# A nanobody against N-acetylmuramoyl-L-alanine amidase

The target is N-acetylmuramoyl-L-alanine amidase from Aneurinibacillus thermoaerophilus.

Target sequence: MTREGDTFPELPERVKIANGEKADLFISVHINSATSSSAKGTETYYYTAKSKTYANTVHKYLIQATGFSDRKVKKARFQVIRDTKMPAVLVEIGFITNPSEAKQMADEEFQKRVADALYKGIREFVDQN

Starting nanobody, numbered sequentially along the chain: QVQLVESGGGLVQPGGRLRLSCAASGFTFSNYVAQWYRQSPGTERELVAAISSGGSYRDYGDSVKGRFTISRDNAKTTVYLEMNSLKPEDTATYYCSAGAGPGEYWGRGTQVTVSS

This is the structural model for those sequences.
């Protein structure tokens, strides 16, 4: 998945949180694409049981930030979140093939709002777990 | 009445190509991730490819990367596997599945045989 001309603020695919310095979290941030231009919405994937709360926490803030349709938190057998040993999620912000969502995702203020939301979700999960 | 029906399997020579299709019905297909698995006699099922519910994230087993392509058409409620540069070791029954964990749906499989 690649978005030319569009960038999100820098989020590492692995996040280390200062609480304990031993806790690693993993988040992969993607933009969805479909054959239909009417496909829309934000979704979050997890696989392991220890990642379910992480996914729900991140998704809560992400939905508020995007304002897009809620495609919910789902379990998926993706290697990047299945084979990781730390809590791991994969998020799909919205659909590049949806003109309205693509326009918003290209906006710098939208991008900053999304990055802040992901950070808040990560921080909340770490502080409460 | 959930159904996943695979088709497109067959006998092909090494280096050949096939396209598998999996038609889904009885559930909201666009809400589910989809996968292809394969199983040869005497082996465990192997994850071949997976695709996100919207279609943008795709994942492949190491042995098929660069040769196989998973795709989906949610309007036709179908997931596909394009198989190129087929090798004898790709011989297996190929299964389509949707979802993960409890409530995962499975097809009955289609046979792919790569032989001269």
């Amino acid at each position: 998945m690649t978005r030319e001309g569009d960038t999100f603020p820098e989020l590492p695919e692995r996040v280390k949180i200062a609480n304990g310095e031993k806790a690693d979290l993993f988040i992969s941030v993607h933009i969805n694409s479909a054959t239909s231009s009417s496909a829309k919405g934000t979704e979050t994937y997890y696989y392991t049981a220890k990642s379910k709360t992480y996914a729900n926490t991140v998704h809560k803030y992400l939905i508020q930030a995007t304002g897009f349709s809620d495609r919910k938190v789902k379990k998926a057998r993706f290697q990047v979140i299945r084979d990781t040993k730390m809590p791991a999620v994969l998020v799909e912000i919205g659909f590049i093939t949806n003109p309205s969502e693509a326009k918003q995702m290209a906006d710098e203020e939208f991008q900053k709002r999304v990055a802040d939301a992901l950070y808040k979700g990560i921080r909340e999960f770490v502080d409460q777990n | 009445q959930v159904q996943l029906v695979e088709s497109g399997g067959g006998l092909v020579q090494p280096g050949g190509r096939l396209r598998l299709s999996c038609a889904a019905s009885g559930f909201t297909f666009s809400n589910y991730v989809a996968q292809w698995y394969r199983q040869s006699p005497g082996t465990e099922r192997e994850l071949v490819a997976a695709i996100s519910s919207g279609g943008s994230y795709r994942d492949y087993g190491d042995s098929v990367k660069g040769r196989f392509t998973i795709s989906r058409d949610n309007a036709k409620t179908t997931v596909y596997l394009e198989m190129n540069s087929l090798k004898p070791e790709d011989t297996a029954t190929y299964y389509c599945s949707a979802g993960a964990g409890p409530g995962e749906y499975w097809g009955r499989g289609t046979q792919v045989t790569v032989s001269s």

Every structure and binding outcome described here is computed rather than measured.

## The CDR2 loop

Q: What does the replacement S53H do in the nanobody's CDR2?

A: It is predicted to weaken binding greatly. Ser53 hydrogen-bonds to the target's Glu43, Tyr45, Arg71 and Lys74, and a histidine ring probably cannot fit among them. The variant cannot be placed reliably on the target.

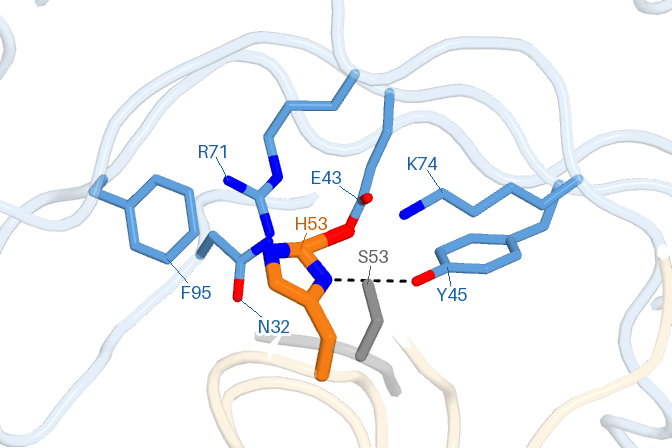
S53H, with the old side chain in gray, the new in orange, and target residues including Glu43, Tyr45, Arg71 and Lys74 in blue. Each close-up shows one of several predicted models, with close polar atoms joined by dashes; the discussion ignores those that don't recur across predictions.

Q: How does S53D fare at the same position?

A: It is expected to reduce affinity, and the binding mode becomes uncertain. Aspartate could complement the target's Arg71 and Lys74, but it cannot donate a hydrogen bond as serine does, and may repel Glu43.

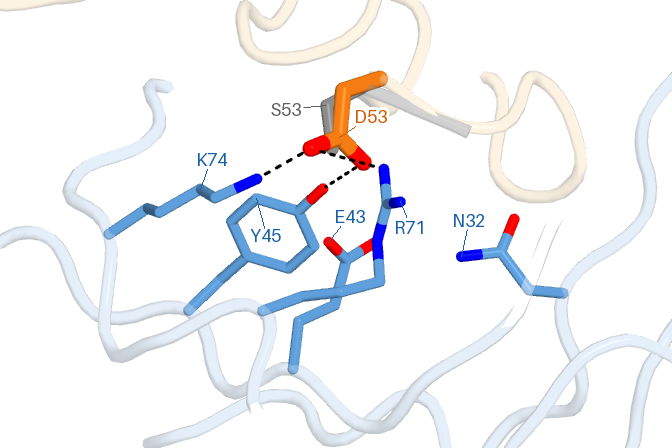
S53D with the target's Glu43, Tyr45, Arg71 and Lys74.

Q: What about D59W, at the end of CDR2?

A: Predicted binding weakens sharply. Asp59 hydrogen-bonds to the backbone of the target's Gln79, a bond the bulky tryptophan is unlikely to reproduce. No dependable complex emerges.

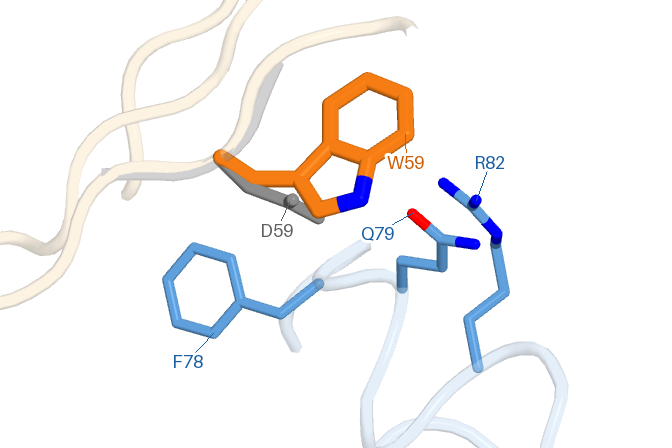
D59W overlaid on the earlier design's pose, with target Phe78, Gln79 and Arg82.

Q: What follows from G54E in CDR2?

A: Affinity is expected to fall. Gly54 only grazes the target, around Asn32, Arg71 and Phe95. A long, charged side chain may be too much for that space, though the variant's placement is too uncertain to tell.

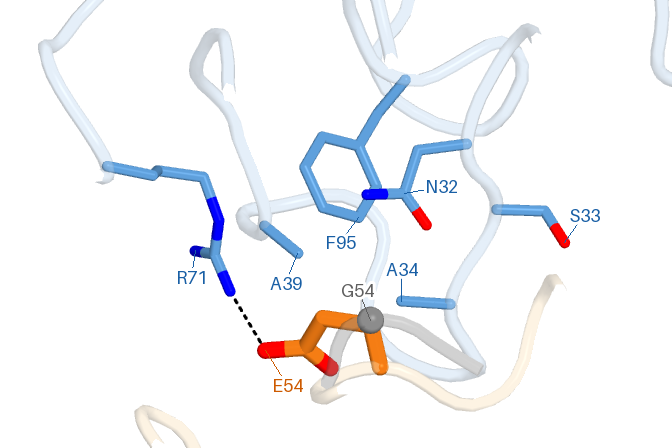
G54E with target residues including Asn32, Arg71 and Phe95.

Q: And if the side chain at 53 is removed, with S53G?

A: This is predicted to weaken binding severely, leaving no reliable fit. Glycine cannot crowd anything, so small size is evidently not enough, and the serine hydroxyl probably matters.

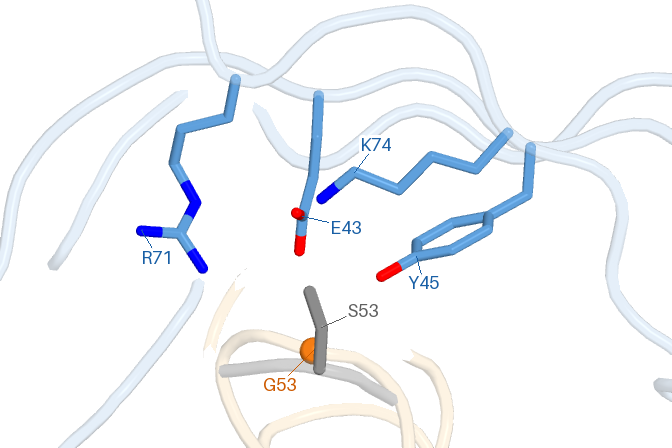
S53G with the target's Glu43, Tyr45, Arg71 and Lys74.

Q: What does S56G do nearby in CDR2?

A: It is expected to enhance affinity, and the variant becomes the working design. Ser56 hydrogen-bonds to the target's Asn32 and Glu92, whereas Gly56 uses its backbone to bond with Asn32 and the backbone of Ser33. The nanobody's Ser52 takes up the bond to Glu92, while its Asn31 loses one to target Lys74. Glycine may let the loop settle closer.

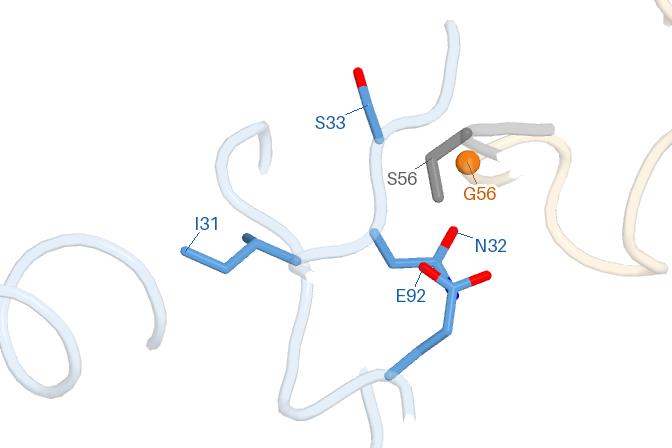
S56G with target Ile31, Asn32, Ser33 and Glu92.

Q: How does the CDR2 pair Y57F/D59Y compare with this working design?

A: It is predicted to weaken binding substantially. Tyr57 rests against the target's His30, Phe78 and Leu90, while Asp59 touches Phe78 and bonds to the Gln79 backbone. The variant has no trustworthy placement. Added bulk at 59 is a suspect, as with tryptophan, but the missing hydroxyl at 57 could also contribute.

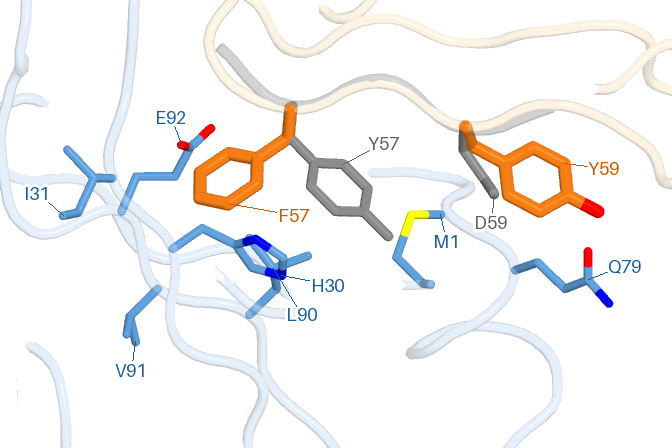
Y57F/D59Y overlaid on the earlier design's pose, with target residues including His30, Gln79 and Leu90.

## CDR1 and CDR2

Q: What is the effect of Q35M in CDR1?

A: It is expected to reduce affinity. Gln35 only brushes the target's Arg77, and methionine makes no consistent contact. So small a change explains little, although a polar amide may be the better neighbor for arginine.

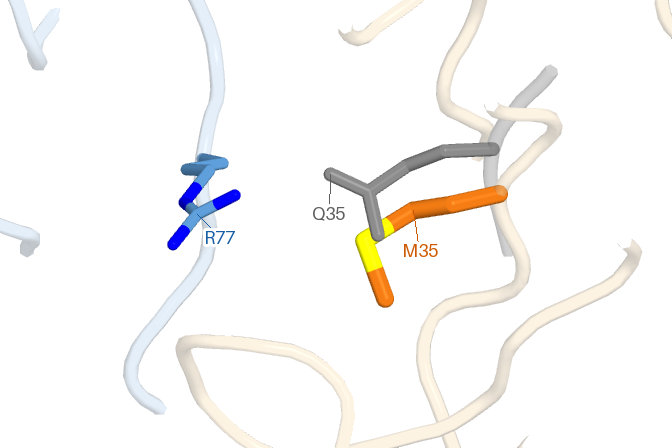
Q35M with the target's Arg77.

Q: Back in CDR2, what happens with D59P?

A: A large loss of affinity is predicted, with no settled binding mode. Proline lacks the polar side chain with which Asp59 can engage the target's Gln79 backbone, and it may also distort the nanobody's strand.

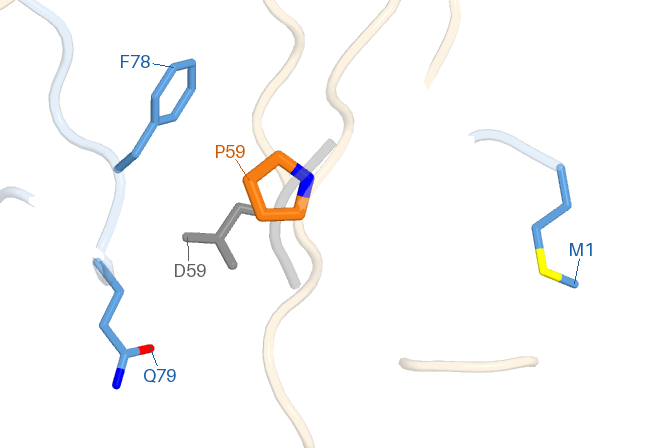
D59P with target Met1, Phe78 and Gln79.

Q: What do G54A/D59S do together in CDR2?

A: The pair is predicted to strengthen binding, and both replacements enter the working design. Ala54 nestles against the target's Phe95, which glycine hardly reached. Ser59 keeps the Phe78 contact and the bond to the Gln79 backbone, without aspartate's charge. Meanwhile, the nanobody's Val33, Ser52 and Gly56 lose their links to target Phe78, Glu92 and Asn32, respectively. Neither replacement is tested alone, so the credit cannot be divided.

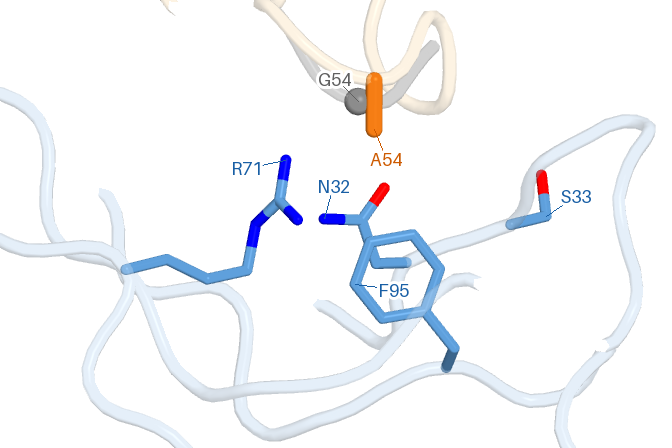
G54A with target Asn32, Ser33, Arg71 and Phe95.

Q: How does Y57D fare in the same loop?

A: It is expected to reduce affinity drastically, and the complex can no longer be modelled with confidence. Tyr57 covers the target's His30, Phe78 and Leu90. A short, charged aspartate is probably a poor substitute on this largely hydrophobic patch.

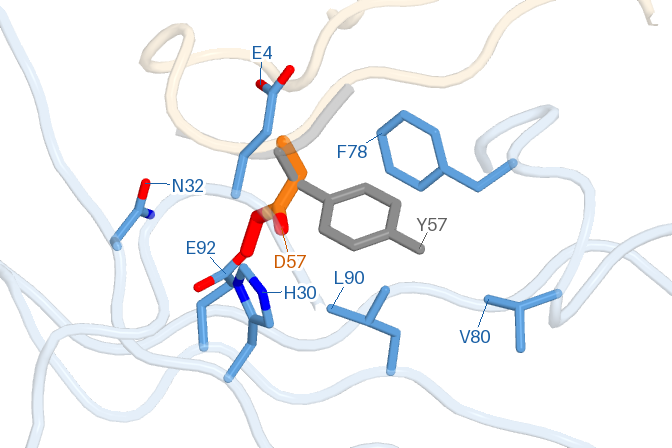
Y57D with target residues including His30, Phe78, Leu90 and Glu92.

## CDR3 and CDR2

Q: What does A100D bring to CDR3?

A: Predicted binding weakens. Both alanine and aspartate lie against the target's Lys75, so the contacts do not explain the loss. No salt bridge appears, and the new charge may shed water without compensation.

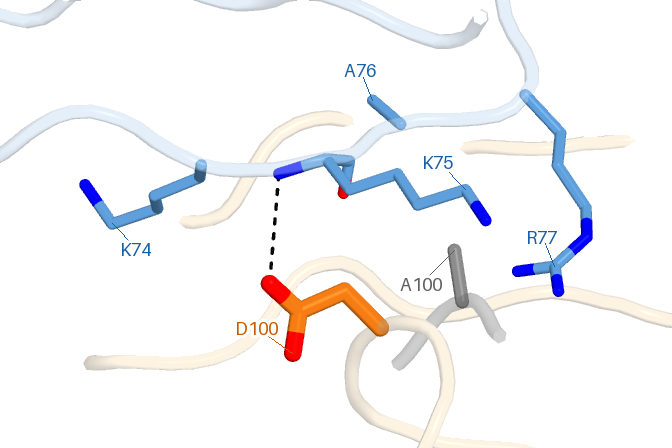
A100D with target Lys74, Lys75, Ala76 and Arg77.

Q: What about S59A/E104D, spanning CDR2 and CDR3?

A: The combination is predicted to weaken binding greatly, and its position on the target is unresolved. Alanine removes the hydroxyl beside the target's Gln79 backbone, while aspartate shortens the side chain that forms a salt bridge with Arg77. Either change, or both, could be responsible.

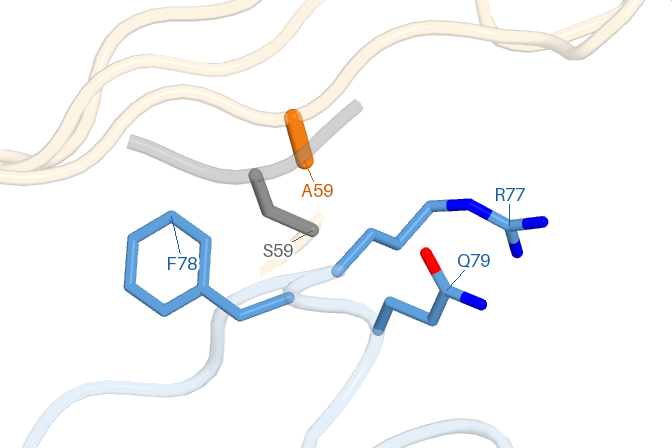
S59A with target Arg77, Phe78 and Gln79.

Q: What is the outcome of S53T in CDR2?

A: It is expected to enhance affinity and joins the working design. Thr53 keeps serine's hydrogen bonds to the target's Tyr45 and Arg71, gives up the one to Glu43, and gains contact with Lys74. Unlike histidine, aspartate and glycine, threonine retains a hydroxyl, and its extra methyl group may improve the fit.

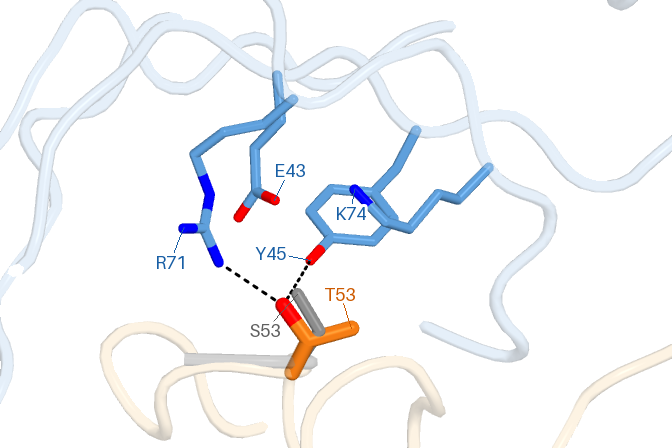
S53T with the target's Glu43, Tyr45, Arg71 and Lys74.

Q: And S52N, one residue earlier?

A: Affinity is expected to drop. Asn52 preserves serine's contacts with the target's Tyr45 and Phe78, and even adds hydrogen bonds to Asn32 and Glu92. The contacts do not account for this result; perhaps fitting the larger amide costs more than its bonds return.

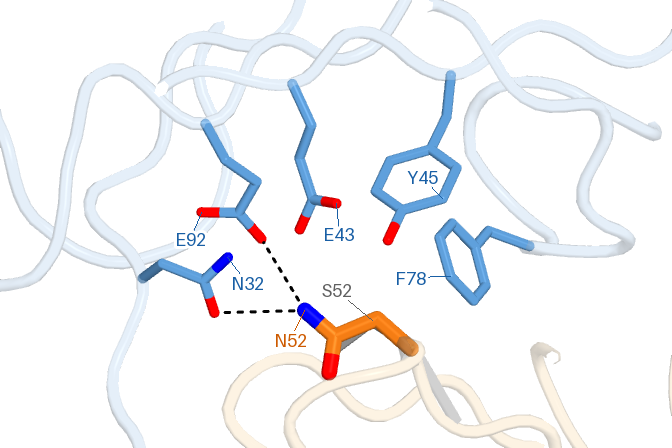
S52N with target residues including Asn32, Tyr45, Phe78 and Glu92.

Q: What does G99F do in CDR3?

A: It is predicted to strengthen binding and is carried into the working design. Gly99 scarcely reaches the target's Arg77, whereas Phe99 lies along Lys75, Ala76 and Arg77, probably covering their nonpolar portions. The nanobody's Gln35 gains a hydrogen bond to Arg77, and Thr53 now bonds to Lys74 instead of resting against it. Its Val33 and Ala100 lose contact with target Tyr45 and Lys75, respectively.

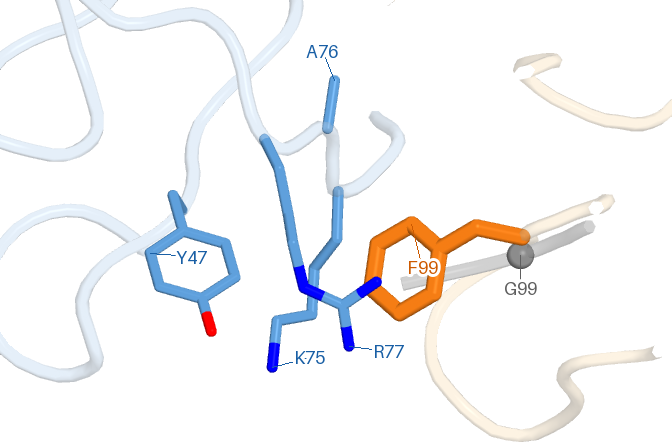
G99F with target Tyr47, Lys75, Ala76 and Arg77.

Q: What results from S59G in CDR2?

A: It is expected to reduce affinity markedly. Ser59 touches the target's Phe78 and bonds to the Gln79 backbone, but glycine holds no lasting contact. Hydrogen bonds from the nanobody's Asp62 and Lys65 to target Gln79, and from Gln35 to Arg77, vanish too. A small polar side chain at 59 seems to steady this part of the interface.

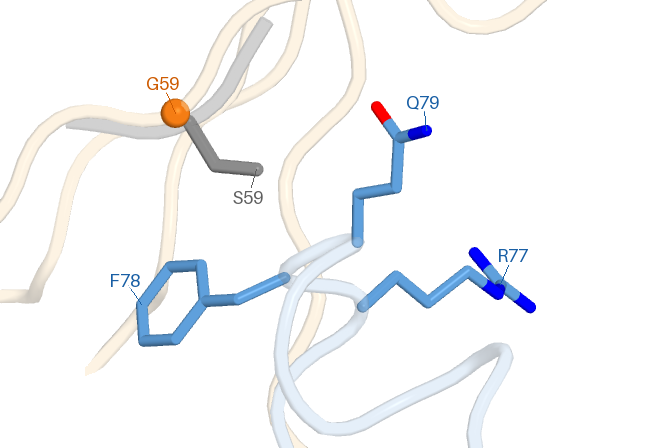
S59G with target Arg77, Phe78 and Gln79.

## What the target wants from a binder

The best design carries S53T/G54A/S56G/D59S/G99F. Its interface is modelled with confidence, and it is predicted to bind far more strongly than the starting nanobody.

Final sequence: QVQLVESGGGLVQPGGRLRLSCAASGFTFSNYVAQWYRQSPGTERELVAAISTAGGYRSYGDSVKGRFTISRDNAKTTVYLEMNSLKPEDTATYYCSAFAGPGEYWGRGTQVTVSS

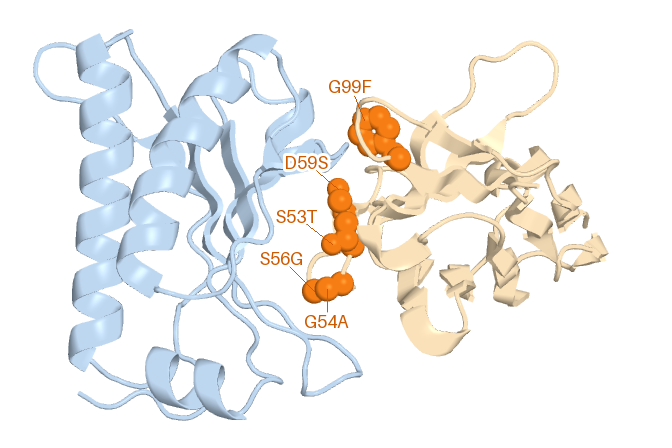
The whole final complex, with the target in pale blue, the nanobody in pale orange, and side chains that differ from the start as orange spheres.

In CDR2, the predictions favor a small hydroxyl-bearing residue at 53, with threonine ahead of serine, facing the target's Tyr45, Arg71 and Lys74. They favor serine at 52, glycine at 56, and tyrosine at 57 over the target's His30, Phe78 and Leu90. Position 59 appears to need a short polar side chain that bonds to the target's Gln79 backbone. Serine there is favored together with alanine at 54, which meets target Phe95.

Along the target's Lys75 to Arg77 loop, the predictions favor phenylalanine at nanobody position 99. Arg77 also has polar partners in the nanobody's Gln35, Tyr37 and Glu104, while the nanobody's Asp62 and Lys65 hold target Gln79.

The predictions disfavor histidine or glycine at 53, asparagine at 52, methionine at 35, and bulk, proline or loss of the side chain at 59. They also disfavor new acidic residues at 53, 54, 57 and 100, even where a target lysine or arginine lies close by.